A surface that mixes aromatic rings, charged side chains and exposed backbone asks a binder to cover greasy patches without leaving polar groups buried and unpaired. Such a site on the single-stranded DNA-binding protein from 16SrIII was the target for a nanobody. All structures and binding outcomes described here were computed, not measured.

Target sequence: MINKVILVGRITKDPELYFINGNIPLVRFILAVNRNFINNEGDKEADFIRCVVWNKIAENLFKYVVKGSLIGVEGRIKVNVIDKDKEEKKFITEVQCQSIQYLDFKKEK

Starting nanobody: EVQLQESGGGLVQAGGSLRLSCAASGSTSNINVMGWYRQAPGKQREVVAVIYKDGYARYVDSVKGRFTISRDNAKNTVYLQMNSLKPEDTAVYYCNVVINIRNGIEEWGKGTLVTVSS

This is the structural model for those sequences.
């Protein structure tokens, strides 16, 4: 079934690289995606989208991207269910990134 | 074309220090990001630290506080000061430079072996 997300936005913090089970690289990050309209106060609002990336793409993201970098994301929605107490289920929605496009070169001087 | 030459590897006892150097030559005016990677036996190559033209550096968690990356833009040279070395730091260390992020154009050194004995 169709599950596709395409986003362009700015990363909100420097990416941190983790290794799951000692071998599998992972970056989790928040992408700020501007909305196409201005609110009643004249400000442009953003959506803050939780993203995850694995393996070589995660290592490349760590290497190429810093806080404020503009990137393009192609991926799919993944919803994780956390049922710690059976009284409260928590749904965590993430974009599982499949490819990243690097859209600025802000580290050149 | 950019050519990379690493130096400074060797055998050291745990708790010791080493300083790696990598000099870039050739068409170096467009080098953006310089970094160090390592490949331990039976593992895939992983990033250790990167440094940008303005001197901003980033590290993987396993080396924070122990390793320091620096660069000399005039000499097109990147350094890795490795302190408090542990046996798990044993690996071949590779220099890397990024010339074009958008196209993924980068160059790799041949590597220098670091062995940390317990």
């Amino acid at each position: 079934m169709i599950n596709k997300v395409i986003l362009v936005g700015r990363i909100t913090k420097d990416p941190e690289l983790y290794f799951i089970n000692g071998n599998i690289p992972l970056v989790r990050f928040i992408l700020a995606v501007n909305r196409n309209f201005i609110n009643n106060e004249g400000d442009k609002e953003a959506d803050f989208i939780r993203c995850v990336v694995w393996n070589k793409i995660a290592e490349n993201l760590f290497k190429y991207v810093v806080k404020g970098s503009l990137i393009g994301v192609e991926g799919r929605i993944k919803v994780n269910v956390i049922d710690k107490d059976k009284e409260e289920k928590k749904f965590i929605t993430e974009v599982q990134c499949q490819s990243i496009q690097y859209l600025d070169f802000k580290k050149e001087k | 074309e950019v050519q990379l030459q690493e130096s400074g590897g060797g055998l050291v006892q745990a708790g010791g220090s080493l300083r790696l150097s990598c000099a870039a030559s050739g068409s170096t005016s467009n080098i953006n990001v310089m970094g160090w990677y390592r490949q331990a036996p039976g593992k895939q190559r992983e990033v250790v630290a990167v440094i940008y033209k303005d001197g901003y550096a980033r590290y993987v968690d396993s080396v924070k506080g122990r390793f320091t990356i620096s660069r000399d833009n005039a000499k097109n040279t990147v350094y890795l000061q490795m302190n408090s070395l542990k046996p798990e730091d044993t690996a071949v260390y590779y220099c890397n430079v990024v010339i074009n992020i958008r196209n993924g154009i980068e160059e790799w050194g041949k590597g220098t072996l670091v062995t940390v004995s317990s």

Residues are numbered sequentially along each chain, not by an antibody scheme. Mutations were always in the binder, and each variant was built on the running best and compared with it.

The first variant changed Tyr56 to Ser and Arg58 to Lys in CDR2, the second binding loop. Their original contacts were unknown, since the starting design had no reliable placement on the target. The pair was predicted to be deleterious. Its placement was also uncertain, leaving no structural explanation.

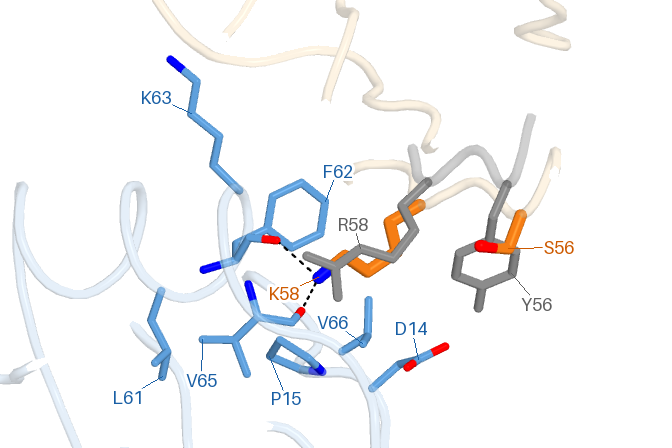
Tyr56 to Ser and Arg58 to Lys near target Asp14, Pro15 and Phe62, with old side chains gray, new ones orange and target residues blue. The close-ups each come from a single predicted structure, whose polar contacts are dashed; the text goes by what most predictions agree on, which may be fewer bonds.

Next came Gly104 to Gln in CDR3, again with no known prior contacts. This was predicted to be beneficial and became the running best. The complex now had a defined pose, with Gln104 against target Tyr64 and Tyr102. Its long, flexible side chain probably reached rings that glycine could not.

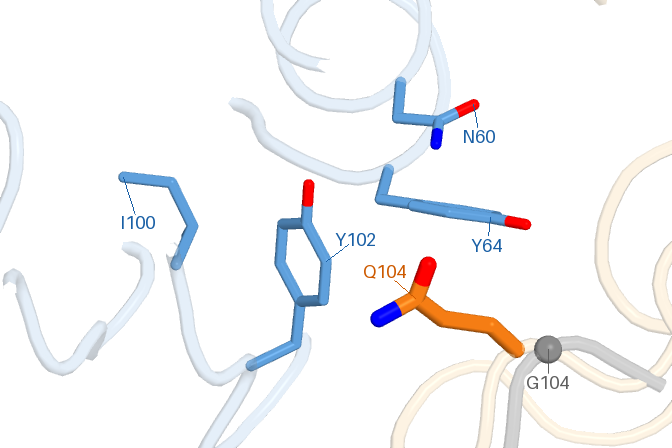
Gly104 to Gln beside target Tyr64 and Tyr102.

Asn32 to Leu altered a CDR1 residue resting on target Glu108. The mutation was predicted to be neutral and was not kept. Leucine touched the same glutamate, suggesting that this contact did not need an amide.

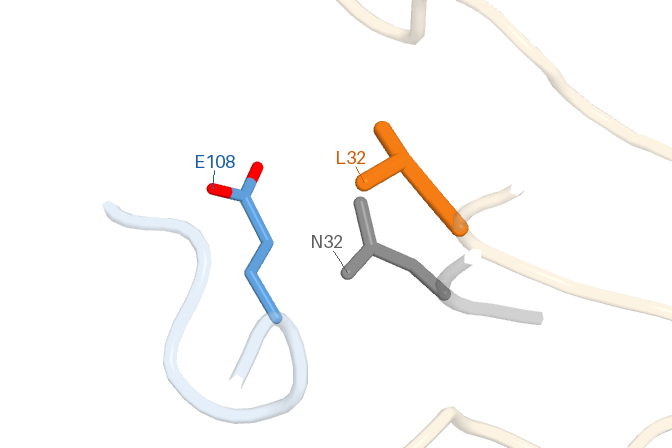
Asn32 to Leu beside target Glu108.

Tyr52 to Gln and Arg58 to Tyr came together in CDR2. Tyr52 had hydrogen-bonded to the backbone of target Lys63 and touched Val66, Phe105 and Lys107. Arg58 had bonded to the target backbone at Pro15, Phe62 and Val65. The variant was computed to be strongly unfavorable, and no dependable pose remained. Tyrosine probably could not replace arginine's spread of hydrogen-bond donors, though either mutation could have been responsible.

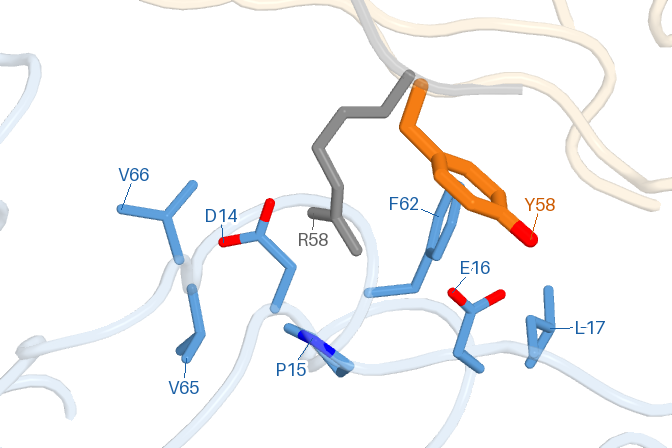
Arg58 to Tyr, overlaid on the earlier pose, near target Pro15, Phe62 and Val65.

Another variant combined Tyr56 to Arg, Arg58 to Leu and Glu106 to Asp. Alongside Arg58's backbone bonds, Tyr56 had hydrogen-bonded to target Asp14 and touched Lys107, while Glu106 in CDR3 had formed a salt bridge with target Lys63. The combination was predicted to destabilize the complex. Its contacts were unresolved, but leucine's side chain cannot donate hydrogen bonds, and the shorter aspartate may have reached the lysine poorly.

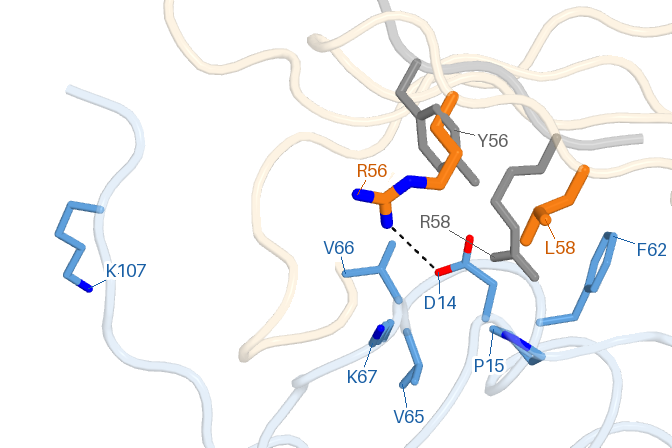
Tyr56 to Arg and Arg58 to Leu near target Asp14, Phe62 and Lys107.

Tyr52 to Val was paired with Tyr59 to Phe. Tyr52 had lain against target Val66, Phe105 and Lys107, whereas Tyr59 only grazed target Phe62. Predicted to be strongly deleterious, the variant could not be placed reliably. Losing the reach and hydrogen bond at position 52 seemed the likelier cause.

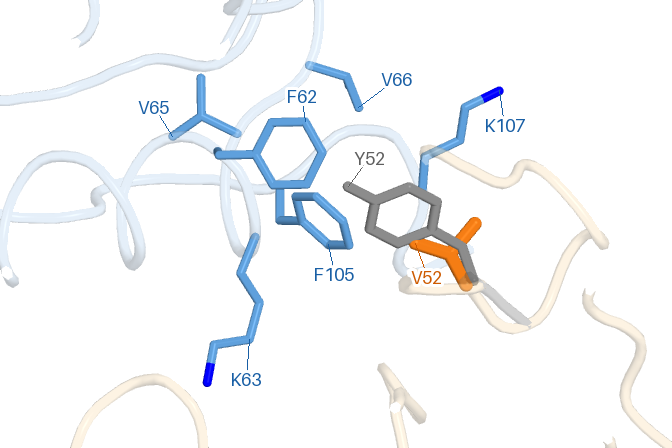
Tyr52 to Val, overlaid on the earlier pose, near target Lys63, Val66 and Phe105.

Asp54 to Leu and Val98 to Lys changed a CDR2 salt-bridge partner of target Lys107 and a CDR3 residue nestled against target Lys63 and Tyr64. Together they were predicted to destabilize the complex greatly, with no clear pose. Removing an acid and adding a positive charge, each beside a target lysine, plausibly spoiled the charge match.

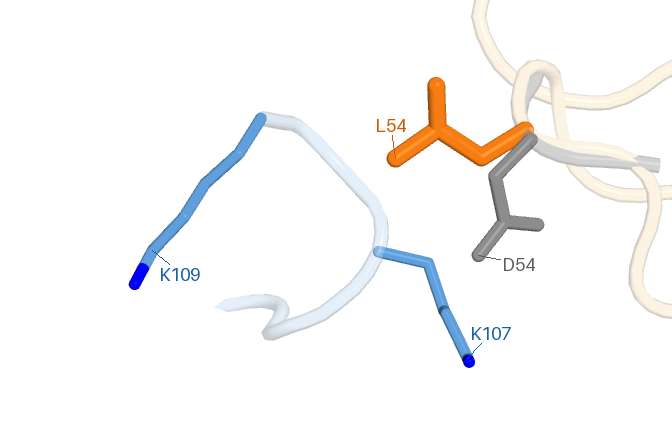
Asp54 to Leu, overlaid on the earlier pose, near target Lys107 and Lys109.

Arg58 to Ser, Tyr59 to Arg and Ile101 to Leu followed. The first two positions bordered target Phe62, and Ile101 in CDR3 contacted target Tyr64, Tyr102 and Phe105. The set was computed to be highly unfavorable and gave no trustworthy structure. Serine was probably too short for arginine's backbone bonds, although its effect was not isolated.

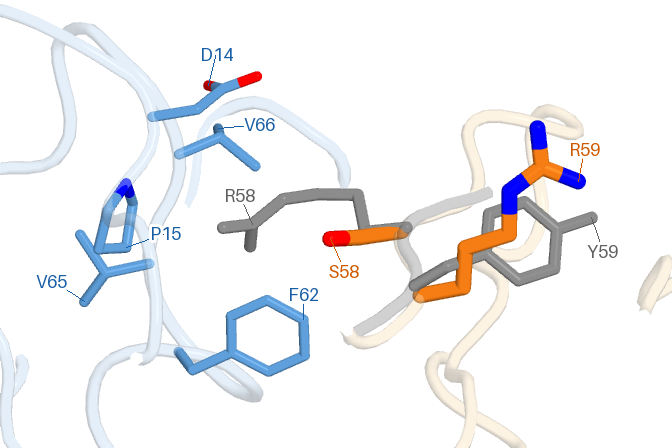
Arg58 to Ser and Tyr59 to Arg, overlaid on the earlier pose, near target Pro15 and Phe62.

Tyr56 to Leu and Arg58 to Gly replaced the residues bonded to target Asp14 and the nearby backbone. This variant was predicted to be severely deleterious. Its pose was uncertain, but neither replacement could supply those side-chain hydrogen bonds, and glycine may also have loosened the loop.

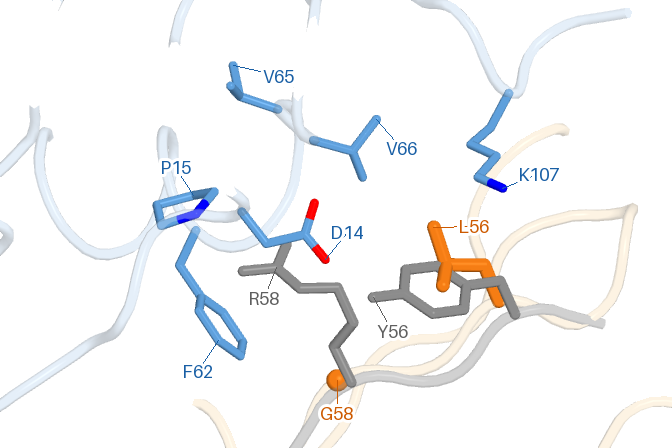
Tyr56 to Leu and Arg58 to Gly, overlaid on the earlier pose, near target Asp14 and Pro15.

Tyr52 to Trp, Tyr56 to Ser and Arg58 to Lys altered the CDR2 residues that bonded to the target's backbone and Asp14. The result was computed to be unfavorable, with no settled pose. Lysine kept the charge but lacked arginine's broad, flat donor group, one possible cause among several.

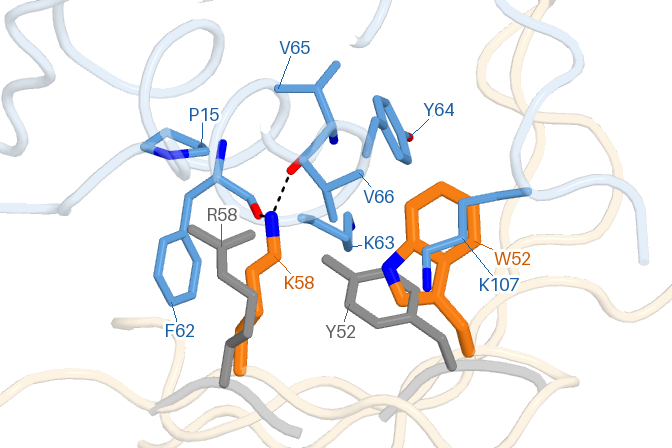
Tyr52 to Trp and Arg58 to Lys near target Phe62, Lys63 and Val66.

Asn32 to His, Tyr56 to Asn and Ile101 to Trp spanned all three loops, at positions touching target Glu108, Asp14 and the aromatic patch around Tyr102, respectively. They were predicted to destabilize the complex markedly. No new contacts could be assigned, but tryptophan may have crowded the patch, or asparagine fallen short of Asp14.

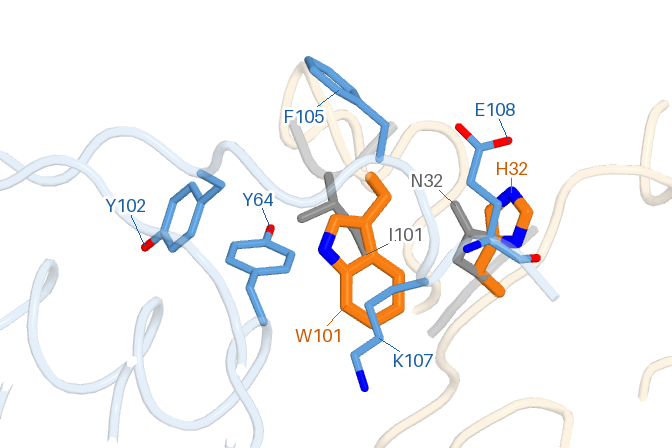
Asn32 to His and Ile101 to Trp near target Tyr64, Tyr102, Phe105 and Glu108.

Val98 to Trp, made alone, enlarged a residue lying against target Lys63 and Tyr64. It was predicted to be strongly deleterious, and the pose became unreliable. A space suited to valine probably could not hold an indole ring.

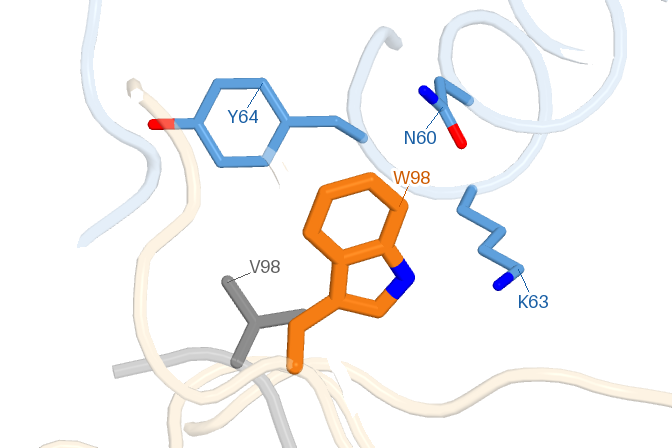
Val98 to Trp beside target Lys63 and Tyr64.

Gln104 to Ile revisited the contact with target Tyr64 and Tyr102. This single mutation was computed to be very unfavorable, leaving no credible pose. Greasiness alone apparently did not suit these tyrosines, which may have needed glutamine's reach or polar tip.

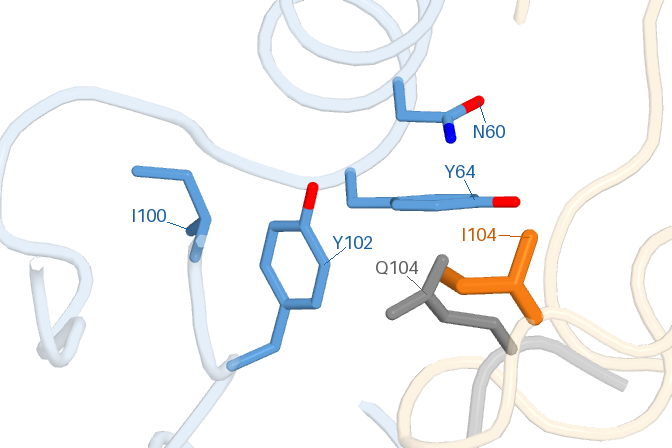
Gln104 to Ile beside target Tyr64 and Tyr102.

In CDR2, Val50 to Ile and Tyr59 to Leu changed a contact with target Lys63 and a glancing one with Phe62. The pair was predicted to destabilize the complex. Without a firm pose, crowding near the lysine was only a possible explanation.

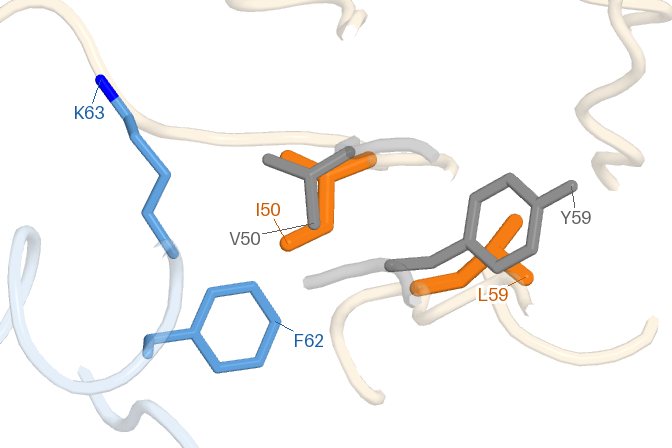
Val50 to Ile and Tyr59 to Leu near target Phe62 and Lys63.

Val33 to Leu, at a CDR1 position touching target Phe105, came with Tyr56 to Leu, at the partner of target Asp14. The variant was computed to be unfavorable and its contacts were indeterminate. The missing tyrosine hydroxyl or leucine's shape at position 33 could have been responsible.

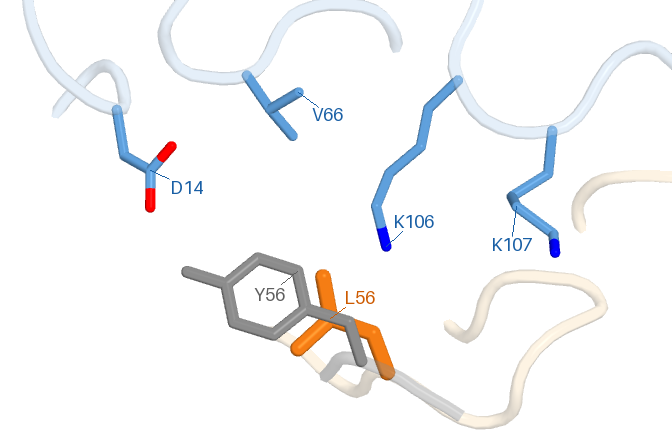
Tyr56 to Leu near target Asp14, Val66 and Lys107.

Asn96 to Val replaced a CDR3 residue hydrogen-bonded to target Lys63. On its own, it was predicted to be highly deleterious. No convincing pose emerged, but valine has no side-chain acceptor and probably left the lysine's charge less well satisfied.

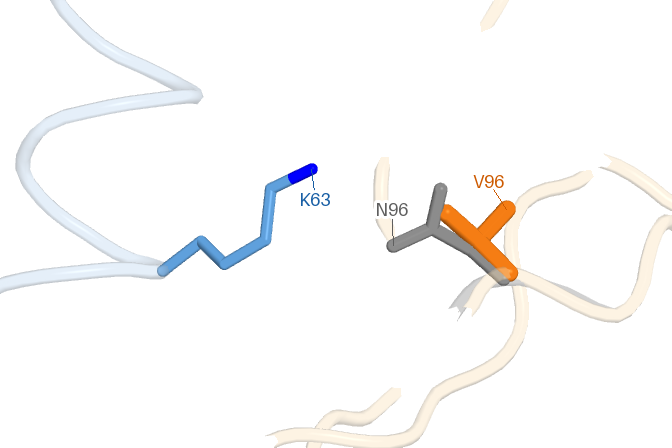
Asn96 to Val, overlaid on the earlier pose, beside target Lys63.

Ser29 to Phe and Val33 to Ile both lay in CDR1, where Ser29 had no persistent contact and Val33 touched target Phe105. The pair was predicted to stabilize the complex greatly and became the running best. Ile33 kept Phe105 and also reached target Lys63 and Tyr64, while Phe29 found no lasting partner. Isoleucine's extra carbon plausibly filled a gap, though an indirect contribution from Phe29 could not be excluded.

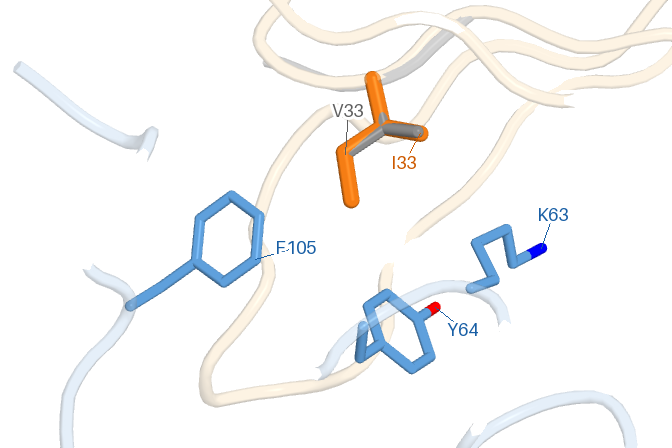
Val33 to Ile beside target Lys63, Tyr64 and Phe105.

Tyr52 to Arg was combined with Asn103 to Thr. Tyr52 had bonded to the backbone of target Lys63, and Asn103 in CDR3 had no consistent contact. The variant was predicted to be neutral and was set aside. Arg52 bonded instead to the backbone of target Tyr64, keeping Val66 but losing Phe105 and Lys107, while Thr103 stayed unengaged. Binder Val60 gained target Phe19, but binder Tyr56, Arg58 and Ile101 lost packing against target Lys107, Pro15 and Phe105, respectively. Gains and losses may have cancelled.

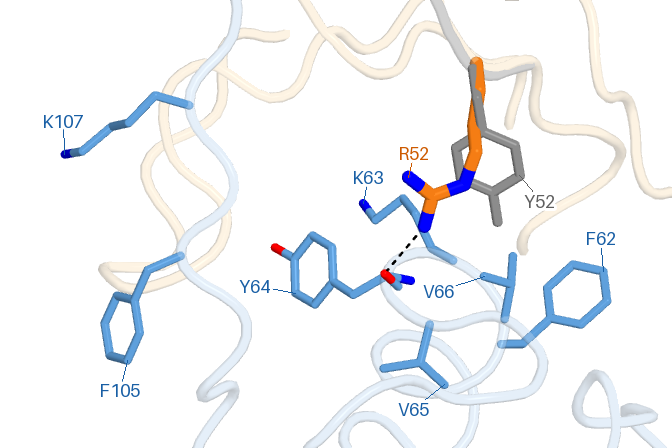
Tyr52 to Arg near target Lys63, Tyr64 and Val66.

Asn32 to Leu, Tyr52 to Arg and Asn100 to Ser changed the neighbor of target Glu108, the same backbone-bonding tyrosine, and a CDR3 residue without a regular partner. This combination was computed to be favorable and became the running best. Arg52 again met the target's Tyr64 backbone and Val66, Leu32 only brushed Glu108, and Ser100 remained free. Binder Val60 gained target Phe19, while the Asp54 salt bridge and Tyr56 packing with target Lys107 disappeared, as did Arg58's packing against target Pro15. These contacts did not explain the gain, and no single mutation could be credited.

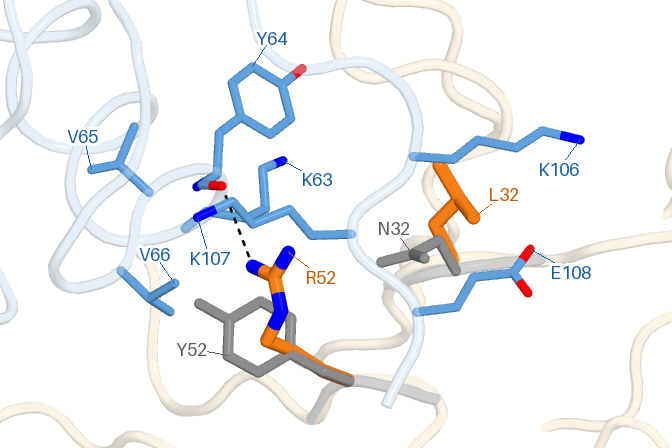
Asn32 to Leu and Tyr52 to Arg near target Tyr64, Val66 and Glu108.

That variant was the overall best, carrying Ser29 to Phe, Asn32 to Leu, Val33 to Ile, Tyr52 to Arg, Asn100 to Ser and Gly104 to Gln. It was computed to be far more favorable than the start, with moderate confidence in its modelled interface.

Final nanobody: EVQLQESGGGLVQAGGSLRLSCAASGSTFNILIMGWYRQAPGKQREVVAVIRKDGYARYVDSVKGRFTISRDNAKNTVYLQMNSLKPEDTAVYYCNVVISIRNQIEEWGKGTLVTVSS

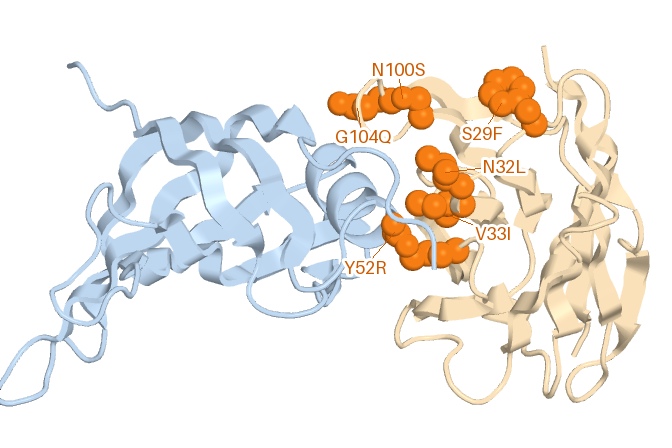
The final complex, with the target pale blue, the binder pale orange and side chains that differ from the start as orange spheres.

Overall, the predictions favored a binder that enclosed target Lys63 and Tyr64. Binder Tyr37, Asn96 and Glu106 gave the lysine polar partners, while compact Ile33, Val50 and Val98 packed around it. Binder Ile101 and Gln104 covered target Tyr64 and Tyr102, and framework Val47 and Val60 met target Phe62 and Phe19. In CDR2, the predictions favored long hydrogen-bond donors: Tyr or Arg at 52 and Arg at 58 for the target backbone, and Tyr at 56 for target Asp14, although these positions were only ever changed alongside others. The clearest things to avoid, each predicted from a single mutation, were a bulky ring at 98 and a branched hydrophobic side chain in place of the amide at 96 or 104.